The target is a rhodanese domain-containing protein from Helicobacter, possibly just one domain of it. The site consists of two helical stretches and nearby loops, where leucines lie among polar and acidic side chains.

Target sequence: MQYYGKNYKSLAKAVYKEDLKDILENEEWICVDIRMPEDFRRGHLRGARNITTQEELQEVLNQDKKILINCYLGHSASLLGTDLVEAGYLNIYYLDEAVANCL

Starting nanobody: DVQLVESGGGLVQPGGSLRLSCAASGFTVNSRLMGWFRQAPGKEREFIGAIFPRSGIPFYAVSVKGRFTISRDNSKNTLYLQMNSLRPEDTAVYYCAAVVGKGGMLPGKLYWGQGTLVTVSS

Predicted structure:
């Protein structure tokens, strides 16, 4: 069992600001923002989806694509990443930085 | 042995609120994917929402988004469902559930509680 991340540890793979140019608006990736809708509307990663329902999450998980999860600081995303890897999803990544620094 | 015991159901007027509890034994509530379901008479059991074990992040069916909140209290080993702005169509038997396998996802095999009846009527 291998953990990733400089700031928050996870079984999901960590992503940093410098990686985003290859990920954002790349059709091999889906970017999921789990923050409150108000903060999502004030600014979010380009092309990200604000996922708040199980149907939305399952729809994303059913696609054969790489999934980047962001929260505010990386902590909640790191925990959800571990949850999803333990549930058997293999293409799970999380932003291990404050999203505000990446906008 | 895993057991889930729901409580808190009852009769409530439209627009009202009710909090359901699910006391868990045989595992800790933060060790498995857990959730709530409901079944109205003559209908299939409907998923309401779930909470991931490590992250504690809940997610909800569209039908209840904004009205229902899932939470847990690890010290009491209890899962909660707070229901607000209740409508007659929310009338159902409400069930607590936990995935059987470590790392399982819904709709996989589940442990079920016995259910608690919620009736929303004038």
């Amino acid at each position: 069992m291998q953990y990733y991340g400089k700031n928050y540890k996870s079984l999901a793979k960590a992503v940093y600001k410098e990686d985003l140019k290859d990920i954002l608006e790349n059709e091999e990736w889906i970017c999921v923002d789990i923050r409150m809708p108000e903060d999502f509307r004030r600014g979010h990663l380009r092309g990200a989806r604000n996922i708040t329902t199980q149907e939305e999450l399952q729809e994303v998980l059913n696609q054969d694509k790489k999934i980047l999860i962001n929260c505010y600081l990386g902590h909640s995303a790191s925990l959800l990443g571990t949850d999803l890897v333990e549930a058997g999803y293999l293409n799970i990544y999380y932003l291990d930085e404050a999203v505000a620094n990446c906008l | 042995d895993v057991q889930l015991v729901e409580s808190g159901g009852g009769l409530v007027q439209p627009g009202g609120s009710l909090r359901l509890s699910c006391a868990a034994s045989g595992f800790t509530v933060n060790s498995r994917l857990m959730g709530w379901f409901r079944q109205a008479p003559g209908k299939e059991r409907e998923f309401i929402g779930a909470i991931f074990p490590r992250s504690g992040i809940p997610f909800y069916a569209v039908s209840v988004k904004g009205r229902f909140t899932i939470s847990r209290d690890n010290s009491k080993n209890t899962l909660y469902l707070q229901m607000n702005s209740l409508r007659p169509e929310d009338t159902a038997v409400y069930y607590c559930a936990a995935v059987v396998g470590k790392g399982g996802m819904l709709p996989g095999k589940l442990y079920w509680g016995q259910g608690t009846l919620v009736t929303v009527s004038s």

Nothing here was assayed: the structures were predicted, and each outcome came from a computed assessment of the interface. Numbering runs sequentially along each chain, without an antibody scheme. Each step was built on and compared with the best design so far, called the template.

Step 1 changed binder Phe59 to Val in CDR2, where the ring had rested against target Thr53, Gln54 and Leu57. The substitution was expected to enhance affinity, and the variant became the template. Valine kept Thr53 and Gln54 but no longer reached Leu57, so the contacts did not explain the gain.

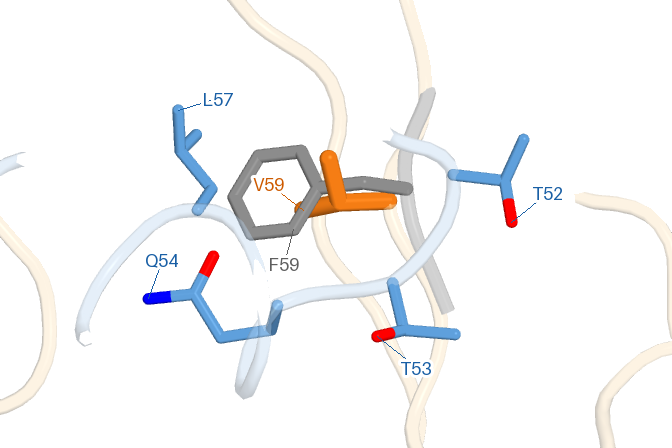
Phe59 to Val near target Thr52, Thr53, Gln54 and Leu57, with the old side chain gray, the new one orange and the target residues blue. Here and below, any dashes link polar atoms that lie close in one sampled model; a bond that most other predictions lack is treated as absent in the text.

Step 2 took binder Met105 to Phe in CDR3. The methionine had lain against target Ala87 and Tyr89. Predicted affinity hardly moved, and the template stayed. Phenylalanine met target Gln54 instead, perhaps trading one modest contact for another.

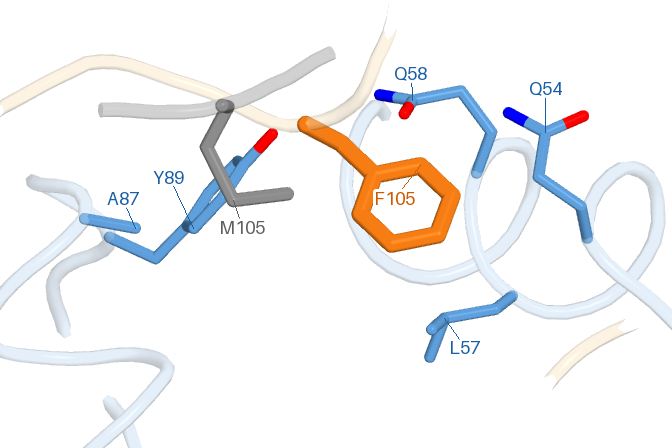
Met105 to Phe, with target Gln54, Leu57, Gln58, Ala87 and Tyr89.

Step 3 changed binder Phe52 to Tyr, at a CDR2 position nestled among target Leu57, Leu80, Asp83 and Leu84. This was expected to reduce affinity sharply and was dropped. The variant could not be placed reliably on the target. Tyrosine adds only a hydroxyl, but burying that polar group among leucines was probably costly.

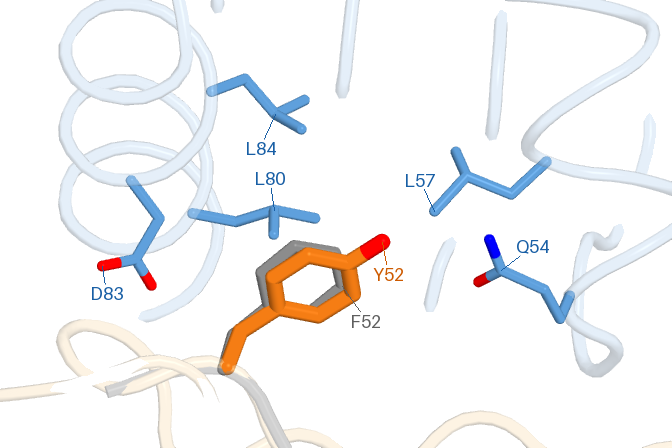
Phe52 to Tyr overlaid on the template's pose, with target Leu57, Leu80, Asp83 and Leu84.

Step 4 was binder Leu106 to Val in CDR3, where leucine had only grazed target Gln54 and Gln58. Affinity was expected to stay about level, so leucine remained. Valine had no consistent partner, and binder Met105 lost target Tyr89, suggesting that these contacts contributed little.

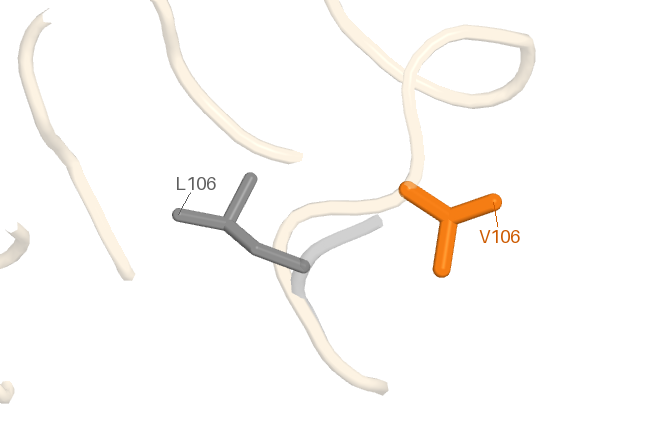
Leu106 to Val, with the old binder overlaid on the new pose and no target residue near enough to draw.

Step 5 combined binder Leu33 to Thr in CDR1 with Arg54 to Ile and Val59 to Phe in CDR2. Leu33 had made no lasting contact, and Val59 had touched target Thr53 and Gln54. Arg54 had leaned on target Thr82 and Asp83, with a backbone hydrogen bond to Asp83 and a salt bridge to Glu86. Together the substitutions were expected to enhance affinity greatly, and all three entered the template.

Ile54 gave up the salt bridge, kept the other contacts and added target Leu79. The restored Phe59 spread across target Ile51, Thr53, Gln54, Leu57 and Leu80, while binder Met105 lost target Tyr89. Broader hydrophobic packing was a plausible cause, but no single substitution could be credited, especially as valine had outranked phenylalanine in step 1.

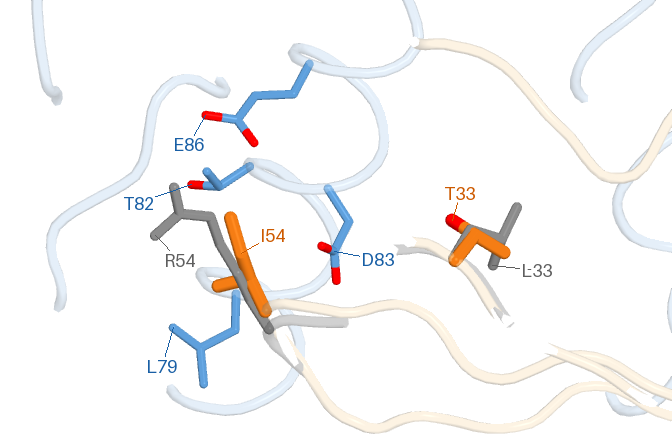
Arg54 to Ile and Leu33 to Thr, with target Leu79, Thr82, Asp83 and Glu86.

Step 6 changed binder Ile54 to Thr. Isoleucine had contacted target Leu79, Thr82 and Asp83, with the backbone bond to Asp83. The prediction was for reduced affinity, so isoleucine stayed. Threonine retained Leu79 and the backbone bond and added a hydrogen bond to Asp83, but no longer packed against Thr82 or Asp83. Binder Met105 also picked up target Leu61 and Tyr89. Apparently these additions did not make up for a smaller side chain covering less of the helix.

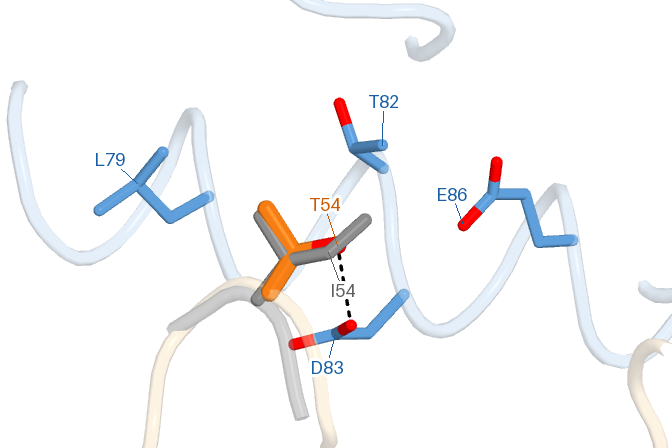
Ile54 to Thr, with target Leu79, Thr82, Asp83 and Glu86.

Step 7 joined binder Ile54 to Thr with Asn30 to Ser in CDR1 and Gly101 to Arg in CDR3. Of the old residues, only Ile54 had steadily engaged the target, at Leu79, Thr82 and Asp83. A large reduction in affinity was expected, and the set was discarded. Thr54 behaved as in step 6, while Ser30 and Arg101 found no regular partner. The contacts left the extra loss unexplained, although replacing a flexible glycine might have strained CDR3.

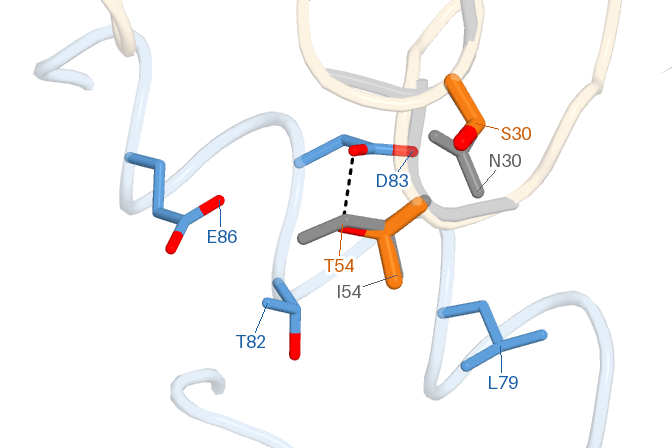
Ile54 to Thr and Asn30 to Ser, with target Leu79, Thr82, Asp83 and Glu86.

In step 8, binder Ile54 to Thr came with Thr33 to Leu in CDR1 and Val99 to Pro in CDR3. Again only the isoleucine had held a steady place on the target. This set was expected to reduce affinity and was not kept. Thr54 repeated its earlier contacts, and neither Leu33 nor Pro99 settled against the target. The threonine alone could have accounted for a loss of this size.

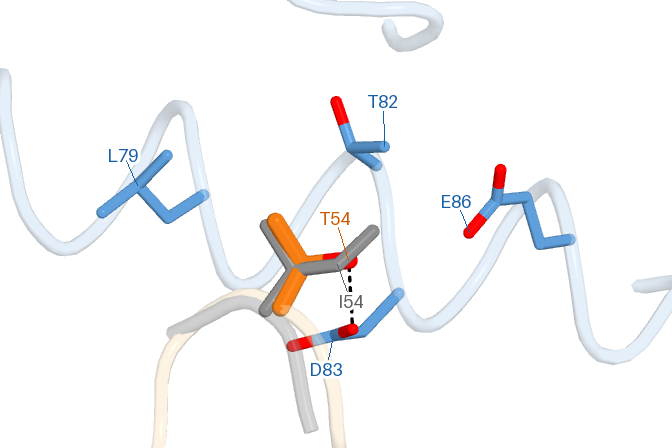
Ile54 to Thr beside target Leu79, Thr82, Asp83 and Glu86.

Step 9 changed binder Ile54 to Tyr, Phe59 to Gln and Gly103 to Leu. Ile54 had sat on target Leu79, Thr82 and Asp83, Phe59 had covered the patch including Ile51, Leu57 and Leu80, and Gly103 in CDR3 had brushed Ala87. Expected affinity fell steeply, leaving the template unchanged. No dependable binding geometry emerged. A polar glutamine on a largely hydrophobic patch could have contributed, as could added bulk at either other position.

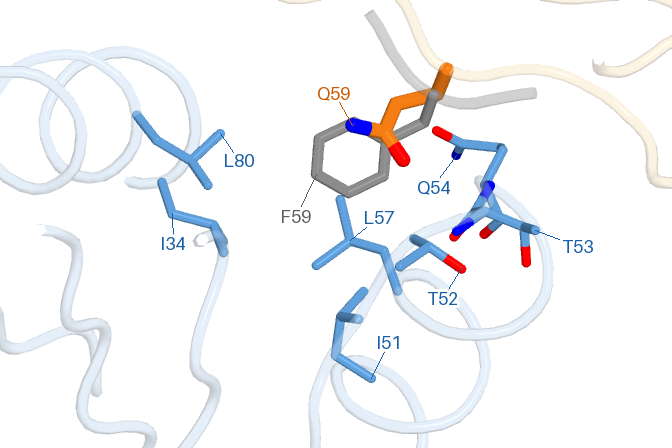
Phe59 to Gln, with target Ile34, Ile51, Thr52, Thr53, Gln54, Leu57 and Leu80.

Step 10 took binder Ile54 to His, again at the contact with target Leu79, Thr82 and Asp83. It was expected to leave affinity essentially unchanged, and the template kept isoleucine. Histidine lost Leu79, preserved the Thr82 and Asp83 contacts, and both touched and hydrogen-bonded to target Glu86. Polarity thus seemed acceptable here if the side chain covered enough of the helix.

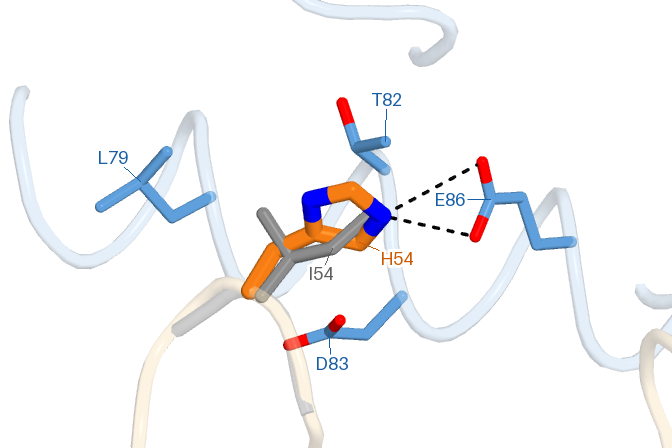
Ile54 to His, with target Leu79, Thr82, Asp83 and Glu86.

Step 11 tried binder Phe52 to Tyr on the newer template, where the ring still lay among target Leu57, Leu80, Asp83 and Leu84. Once more it was expected to reduce affinity severely and was rejected. The model gave no trustworthy arrangement. The same result in two backgrounds strengthened the inference that this spot accommodates a hydroxyl poorly.

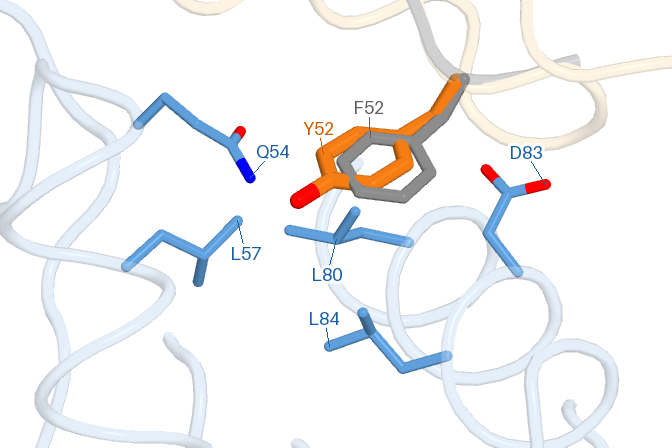
Phe52 to Tyr superimposed on the template's pose, with target Gln54, Leu57, Leu80, Asp83 and Leu84.

Step 12 changed binder Phe59 to Gly, removing the side chain that had contacted target Ile51, Thr53, Gln54, Leu57 and Leu80. A major loss of affinity was predicted, so phenylalanine stayed. The binder's placement became uncertain. Since valine had served well earlier, the position probably needed some hydrophobic bulk, though not necessarily a ring. Glycine may also have loosened the backbone.

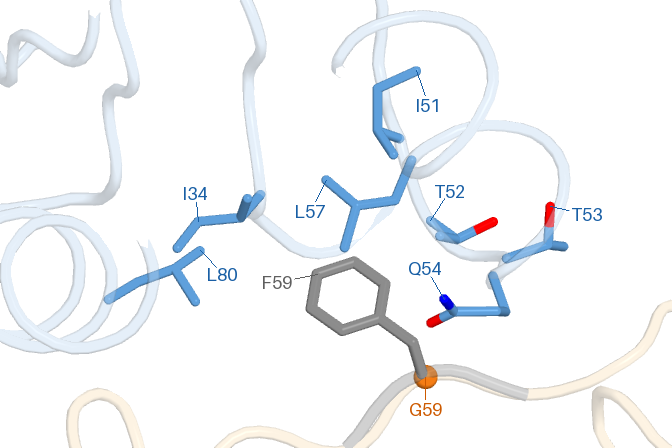
Phe59 to Gly overlaid on the template's pose, with target residues including Ile51, Thr53, Gln54, Leu57 and Leu80.

Step 13 was binder Pro53 to Leu in CDR2, where proline had rested on target Asp83. It was expected to reduce affinity greatly and was not adopted. With no reliable complex to inspect, one possible reason was that proline's rigid ring had held the neighbouring binder residues Phe52 and Ile54 in position.

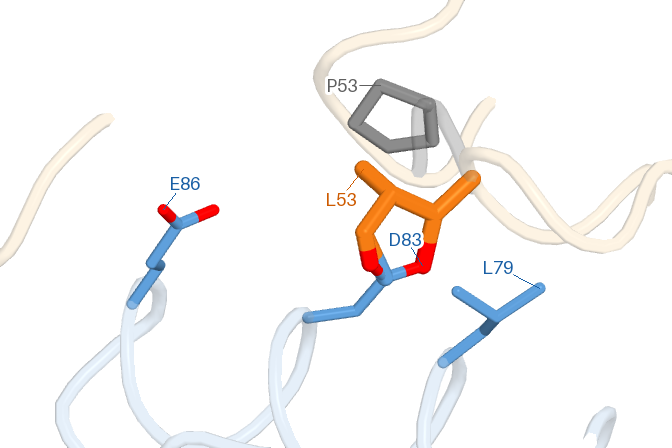
Pro53 to Leu, with target Leu79, Asp83 and Glu86.

Step 14 combined binder Pro58 to Thr in CDR2 with Val99 to Pro and Lys102 to Arg in CDR3. The first two had lacked stable contacts, and the lysine had just reached target Glu86. The combination was expected to reduce affinity, and the template stood. Arg102 lay against Glu86 and hydrogen-bonded to its backbone, so direct contacts did not explain the loss. Removing one proline and adding another may have altered the loop shapes.

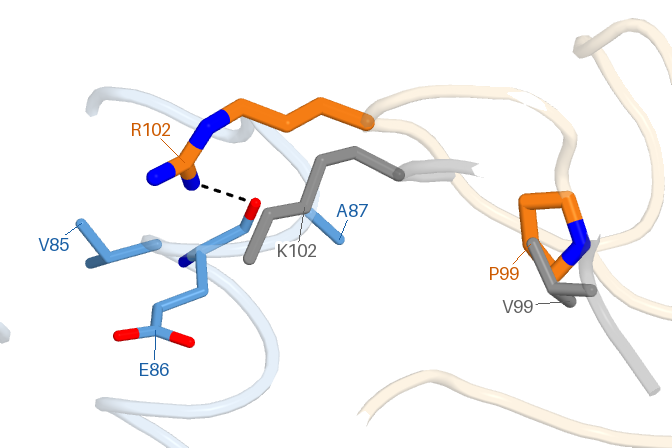
Lys102 to Arg and Val99 to Pro, with target Val85, Glu86 and Ala87.

Step 15 changed binder Ser55 to Arg and Ile57 to Val in CDR2, along with Lys102 to Arg. Ser55 had fitted against target Leu79 and Leu80 and made backbone and side-chain hydrogen bonds to Asp83. Ile57 had touched Leu80, and Lys102 had skimmed Glu86. Much lower affinity was expected, and none of the three was retained. The variant had no well-defined position on the target. A long arginine in serine's snug place was a reasonable suspect, but it was never tested alone.

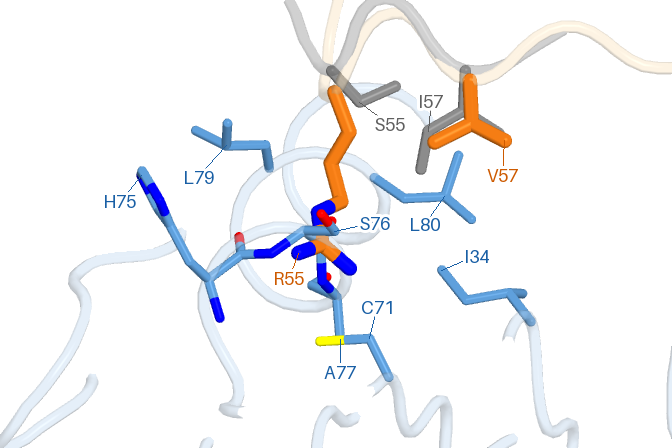
Ser55 to Arg and Ile57 to Val overlaid on the template's pose, with target residues including Ser76, Leu79 and Leu80.

Step 16 took binder Pro107 to Thr in CDR3, where proline had made no persistent target contact. This was expected to enhance affinity, and it was carried forward. Thr107 met target Gln58, binder Leu106 settled onto target Gln54, and binder Lys102 gained target Ala87, although binder Ile54 lost target Thr82. Releasing the proline's constraint may have let CDR3 lie closer to the surface.

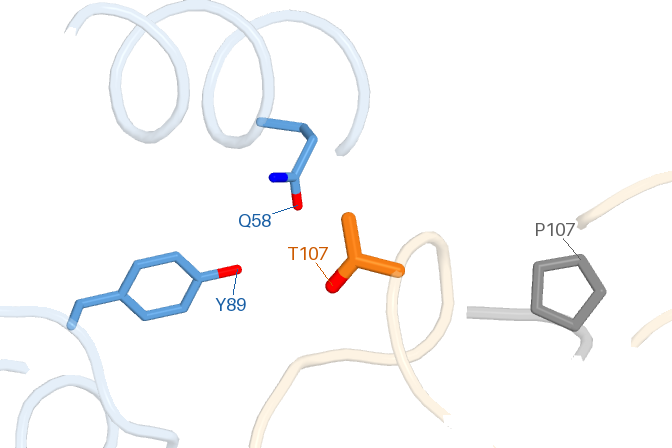
Pro107 to Thr, with the old binder overlaid on the new pose, beside target Gln58 and Tyr89.

That variant was the best overall, with predicted affinity far above the start. It differed from the starting nanobody by Leu33 to Thr, Arg54 to Ile and Pro107 to Thr.

Final nanobody: DVQLVESGGGLVQPGGSLRLSCAASGFTVNSRTMGWFRQAPGKEREFIGAIFPISGIPFYAVSVKGRFTISRDNSKNTLYLQMNSLRPEDTAVYYCAAVVGKGGMLTGKLYWGQGTLVTVSS

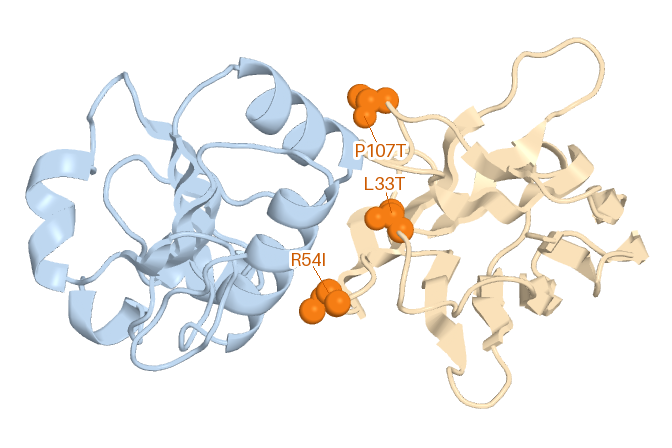
The whole final complex, with the target pale blue, the binder pale orange and the side chains that differ from the start as orange spheres.

Overall, the predictions favored a binder whose CDR2 covered the target's leucine patch and hydrogen-bonded to target Asp83. On the binder, that meant phenylalanine at 52, proline at 53, a side chain with enough reach at 54 (isoleucine or histidine), and a hydrophobic one at 59 (phenylalanine in the best design, valine in an earlier one). Small, polar Ser55 and hydrophobic Ile57 completed this surface, though neither was varied alone. Binder framework residues Phe47, Tyr60, Val62 and Lys65 held the target stretch from Thr52 to Glu55. CDR3 tolerated the hydrophobic swaps at 105 and 106, and did better with threonine than proline at 107.

The predictions argued against tyrosine at binder position 52, leucine at 53, threonine at 54 and glycine at 59. Glutamine at 59 and arginine at 55 were suspect too, but only on evidence from combined substitutions.